Nanobody mutations against a bacterial DUF4242 protein

The target is a bacterial DUF4242 domain-containing protein: MDRYVVERTLPGAGSLSEQELHDISAKSNEVLAGMDDIAWVESYVTDDKLYCVYEADDPAQIEQHAAEGGFPCDRVSAVRGTISPESGR

The starting nanobody, numbered sequentially along its chain: EVQLVESGGGLVQPGGSLRLSCAASGFDIDYAQMSWVRQAPGKGLEWIGRIIFADITSYNPSLKSLVTISRDNSKNTLYLQMNSLRAEDTATYYCAKAKGPTGNPELYLRALDYWGQGTTVTVSS

All structures and binding effects here are model predictions, and experiments might show something different.

The first mutant is I56F, in CDR2, where the isoleucine rests against D23 on a target helix. Predicted binding is sharply reduced. The nanobody can no longer be placed reliably, perhaps because a rigid ring is too bulky beside the helix.

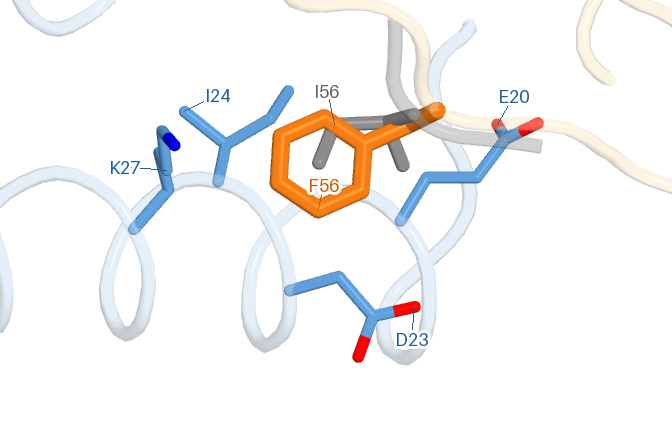
I56F near target E20, D23, I24 and K27, with the old side chain gray, the new one orange and target residues blue. The close-ups each come from a single predicted structure, whose polar contacts are dashed; some don't hold up in repeat predictions, and the text doesn't count them.

Next come Y31R, R50W and G103I together. Y31 in CDR1 touches target L10 and P72, R50 in CDR2 forms a salt bridge with target E20, and G103 in CDR3 shares a backbone hydrogen bond with target S15. Predicted binding is about unchanged. The pose shifts: R31 reaches target A67 and G70, W50 has no lasting partner, and I103 lies against target L10, G12 and L16 while bonding to P11's backbone. These gains may offset the lost salt bridge, but the starting design remains the running best.

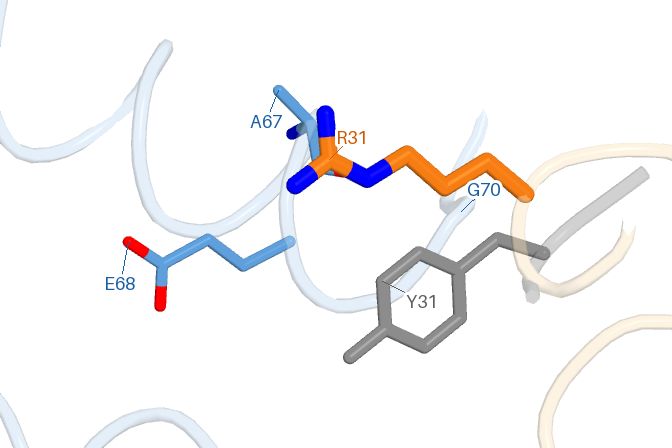
Y31R near target A67, E68 and G70, with the old binder superimposed on the new pose.

Q33M, T102Q and G103T alter three hydrogen-bonding residues. Q33 in CDR1 bonds to the backbone of target P11 and G12, while T102 and G103 reach target S15 through their own backbones. Computed binding hardly moves, and the mutant is set aside. M33 lies against target G12 and L16, Q102 keeps its backbone bond, and T103 only grazes the surface. Elsewhere, binder R50 gains a bond to target S15 and binder A54 loses one to target K27, suggesting an even trade.

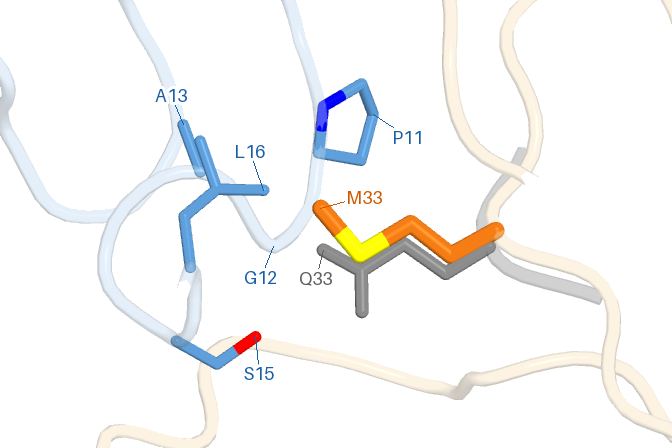
Q33M beside target P11, G12, S15 and L16.

I52K puts a charge in CDR2 where isoleucine touches target L16, E20 and I24. Computed binding goes down steeply, and no dependable pose emerges. Although E20 could offer a salt bridge, burying lysine beside two hydrophobic side chains probably costs more.

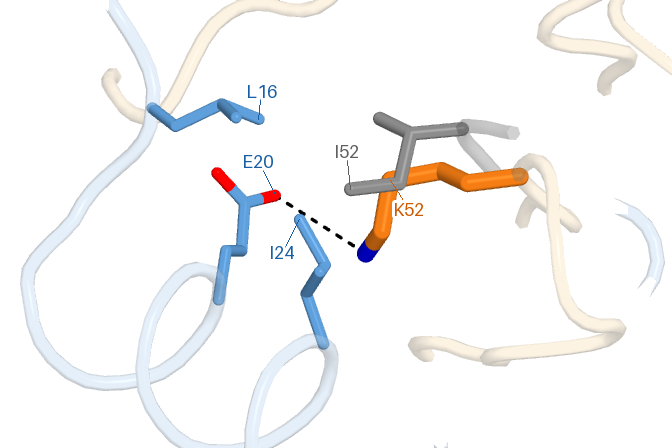
I52K among target L16, E20 and I24.

I56L changes only the branching of the side chain resting on target D23. Predicted binding is reduced. Leucine reaches both D23 and I24 of the target, but binder Q33 lets go of target G12, and binder I52 of target L16. Accommodating the new shape seems to disturb neighboring contacts.

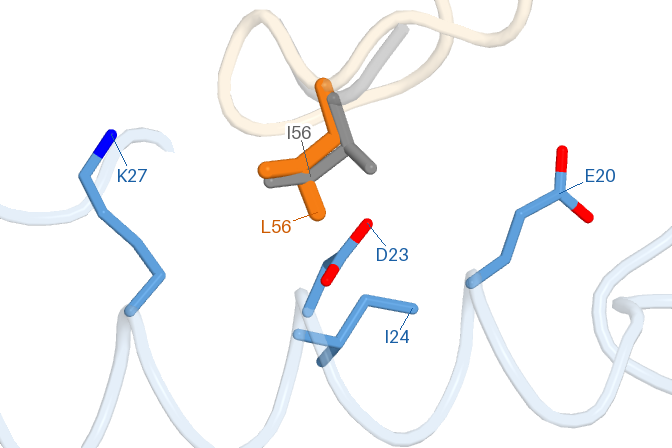
I56L beside target E20, D23, I24 and K27.

Another mutant combines F53I, A54P and N104R. In CDR2, F53 sits among target L10, L16, I24 and F71, while A54 touches F71 and bonds through its backbone to target K27 and G70. N104 in CDR3 has no regular partner. The result is a large reduction in predicted binding, with no trustworthy pose. Proline lacks an amide hydrogen and could disrupt the backbone bonding, though its effect is not isolated.

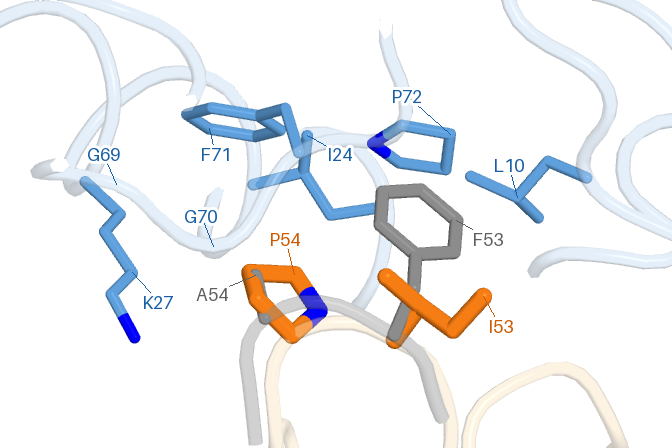
A54P and F53I near target L10, I24, K27, G70 and F71.

Q33E replaces the amide that bonds to target P11 and G12 with an acid. This leaves predicted binding essentially unchanged, and glutamine stays. E33 makes no persistent contact, as fits a carboxylate unable to donate hydrogen bonds, so the original bonds appear to contribute little.

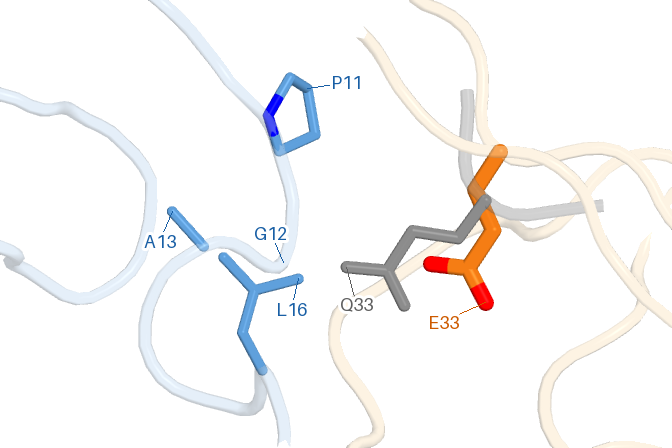
Q33E near target P11, G12, A13 and L16.

I52P returns to the isoleucine lying against target L16, E20 and I24. Predicted binding is greatly reduced. There is no reliable pose to inspect, but proline plausibly both removes hydrophobic contact and distorts CDR2.

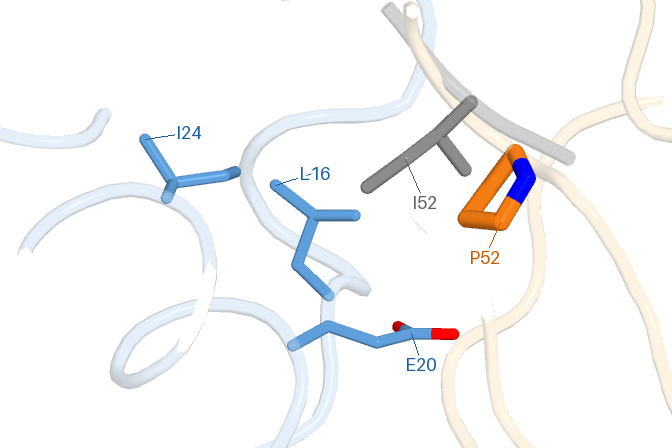
I52P among target L16, E20 and I24.

F53I now comes with P101A and T102V, changing the ring in the target's hydrophobic patch and two CDR3 residues that contact target S15. Computed binding goes down. The nanobody's placement is uncertain, and the loss cannot be assigned to any one mutation.

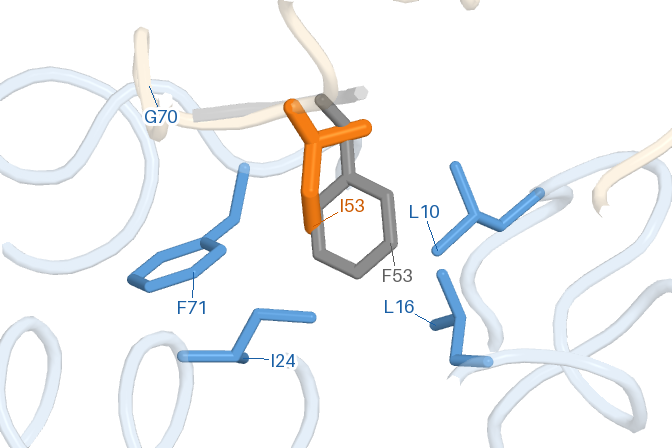
F53I near target L10, L16, I24 and F71.

G100R adds a long, positive side chain at a CDR3 glycine that has no stable contact with the target. Predicted binding is improved, and this mutant becomes the running best. R100 forms a salt bridge with D48 in a target loop. Reaching this previously unused acid is the likely source of the gain, even though binder Q33 no longer lies against target G12.

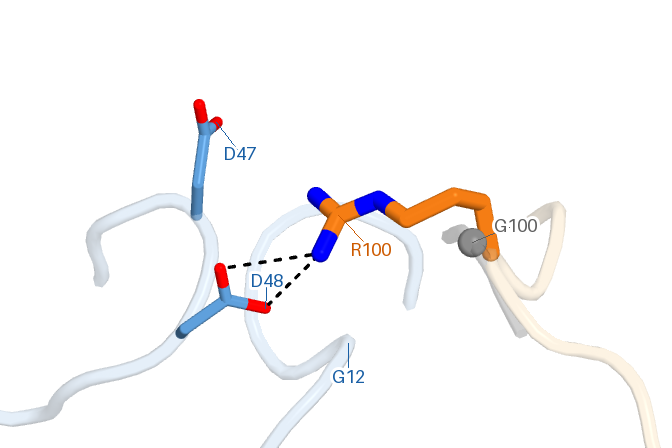
G100R near target G12, D47 and D48.

On this background, F53I alone removes the ring from among target L10, L16, I24 and F71. Computed binding goes down. Isoleucine keeps most of those partners and adds target P72, but loses L16, while binder Y31 loses target L10. The smaller side chain apparently cannot span the patch.

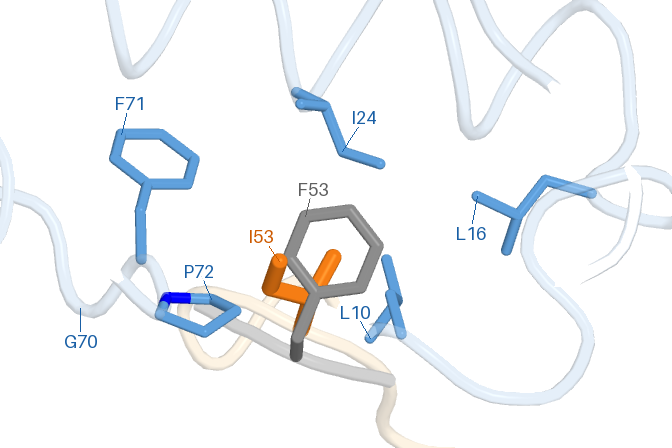
F53I among target L10, L16, I24, F71 and P72.

P101H changes a CDR3 proline that now touches target G12 and bonds through its backbone to target S15. Computed binding goes up, so H101 joins R100 in the running best. Histidine hydrogen-bonds to the backbone of target P11 through both its main chain and its ring, and lies against target G12 and L16. Binder R100 also settles onto P11. Donors that proline lacks probably explain the gain, which comes despite binder I52 losing target L16 and E20.

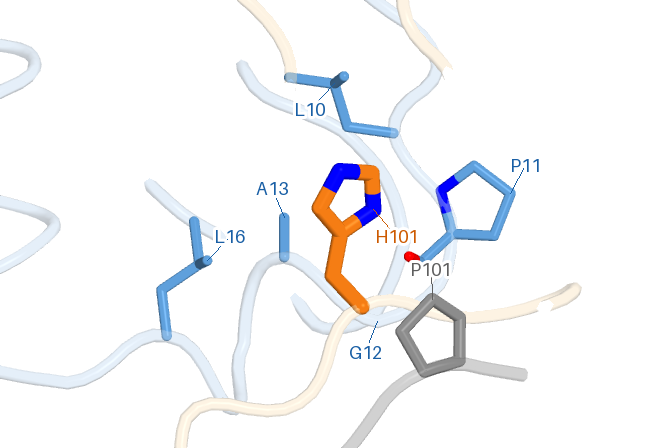
P101H near target P11, G12 and L16, with the old binder superimposed on the new pose.

K99D reverses the charge of a CDR3 residue that only brushes target P11. Predicted binding stays level, and the running best is retained. Aspartate is just as peripheral, which may be why its charge matters little, although binder I56 gains contact with target I24.

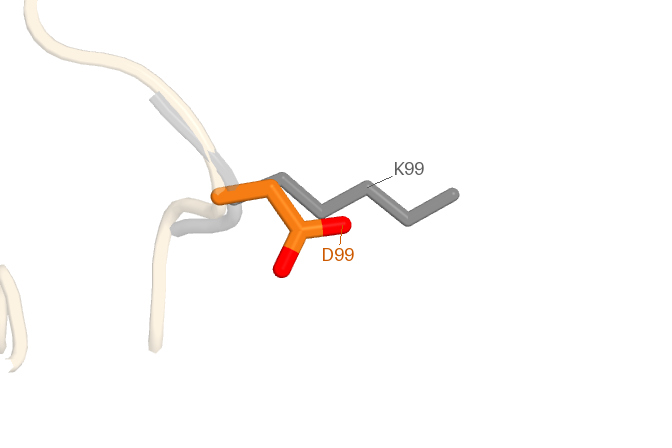
K99D, with no target residue close enough to be drawn.

Q33E and K99D are then combined with T102V. By now Q33 has no consistent contact, K99 skims target P11, and T102 lightly touches target S15 and E20. Predicted binding is improved, and all three enter the running best. The new side chains themselves make little or no contact. Binder I56 gains target I24, and binder H101 gains target S15 as binder G103 loses its bond there. Q33E and K99D were each neutral on earlier backgrounds, so valine or the combination may be responsible; the contacts do not settle it.

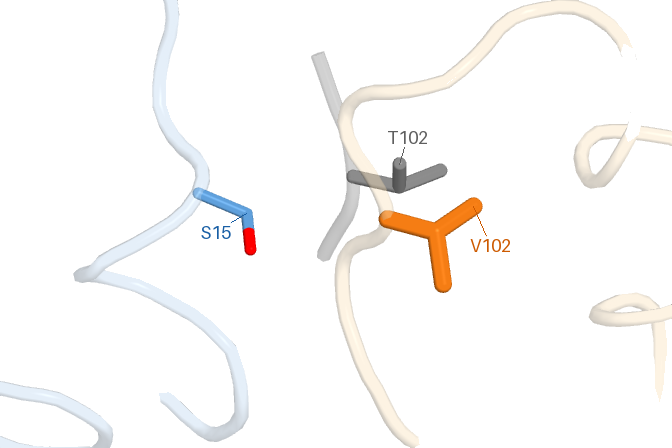
T102V beside target S15.

F53Y adds a hydroxyl to the ring seated among target L10, L16, I24 and F71. Predicted binding is reduced. Like isoleucine, tyrosine picks up target P72 and loses L16, possibly because the ring shifts to keep its polar tip out of the hydrophobic patch.

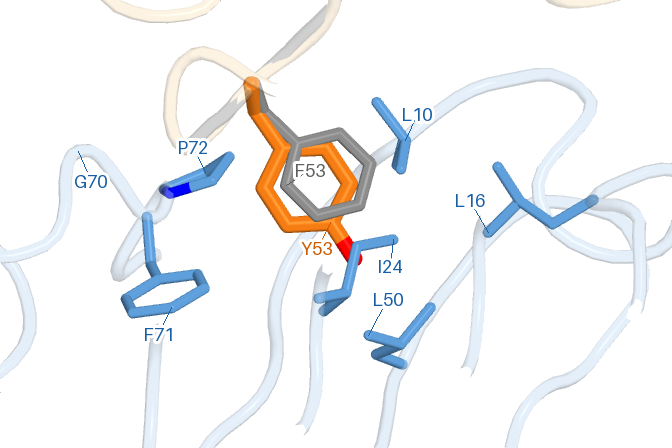
F53Y among target L10, L16, I24, F71 and P72.

H101P restores proline where histidine now bonds to the target's P11 backbone and E20 and touches G12, S15 and L16. Computed binding goes down sharply. Proline still reaches G12 and L16 but makes neither hydrogen bond, and binder R100 comes away from P11. Binder I52 and G103 recover some earlier contacts without making up the loss, which supports a central role for histidine's bonds.

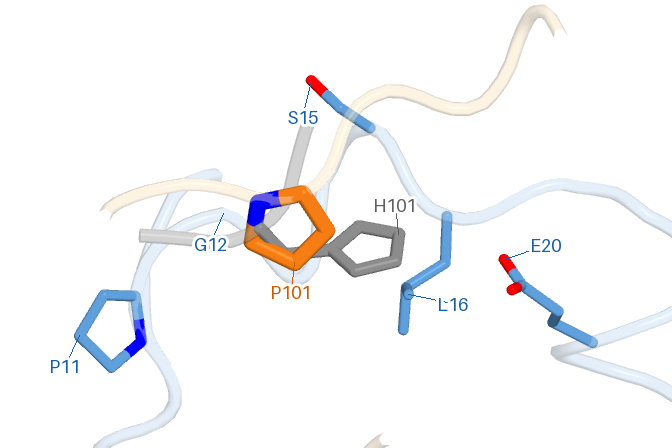
H101P near target P11, G12, S15, L16 and E20.

F53W, S58N and H101W enlarge the ring in the hydrophobic patch, a CDR2 serine now only just reaching target E20, and the histidine bonded to target P11 and E20. Predicted binding is severely reduced, and the pose becomes uncertain. Two tryptophans may overcrowd the site, but the individual effects cannot be separated.

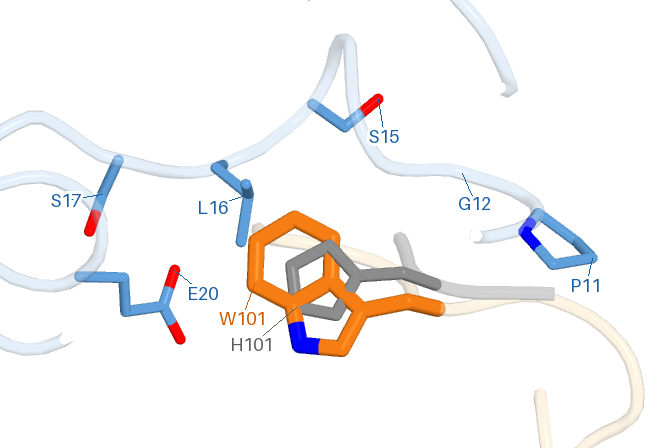
H101W near target P11, G12, S15, L16 and E20.

The best design overall carries Q33E, K99D, G100R, P101H and T102V, with a confidently modelled interface and predicted binding greatly improved over the start: EVQLVESGGGLVQPGGSLRLSCAASGFDIDYAEMSWVRQAPGKGLEWIGRIIFADITSYNPSLKSLVTISRDNSKNTLYLQMNSLRAEDTATYYCAKADRHVGNPELYLRALDYWGQGTTVTVSS

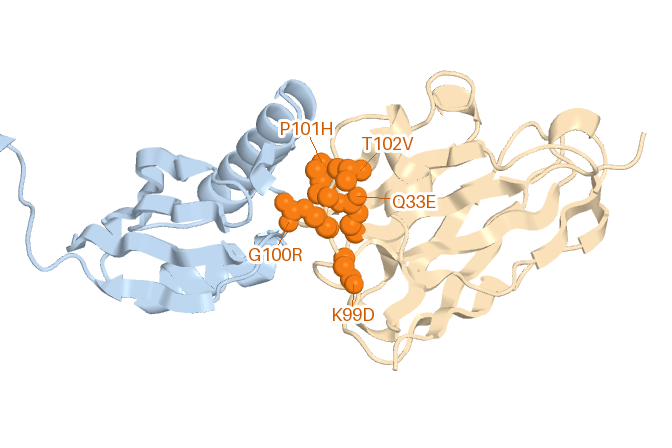
The final complex, with the target pale blue, the binder pale orange and side chains that differ from the start as orange spheres.

For this target, the predictions favor a closely fitted, hydrophobic CDR2. Phenylalanine at 53 spans target L10, L16, I24 and F71, isoleucine at 56 rests on target D23 and I24, and the backbone of A54 bonds to target K27 and G70. Isoleucine is also preferred to lysine or proline at 52, although its contacts fade in later designs. Binder Y31 on the target's G70 to P72 loop and binder R50 paired with target E20 complete this side, though neither is tested alone.

In CDR3, they favor arginine at 100 to reach target D48 and histidine at 101 to hydrogen-bond with target P11 and E20. Binder positions 33, 99 and 102 are more permissive, with glutamate, aspartate and valine favored as a set. They disfavor proline at 101, isoleucine or tyrosine at 53, and leucine or phenylalanine at 56. Proline at 54 and tryptophan at 53 or 101 also look risky, on the weaker evidence of combined mutations.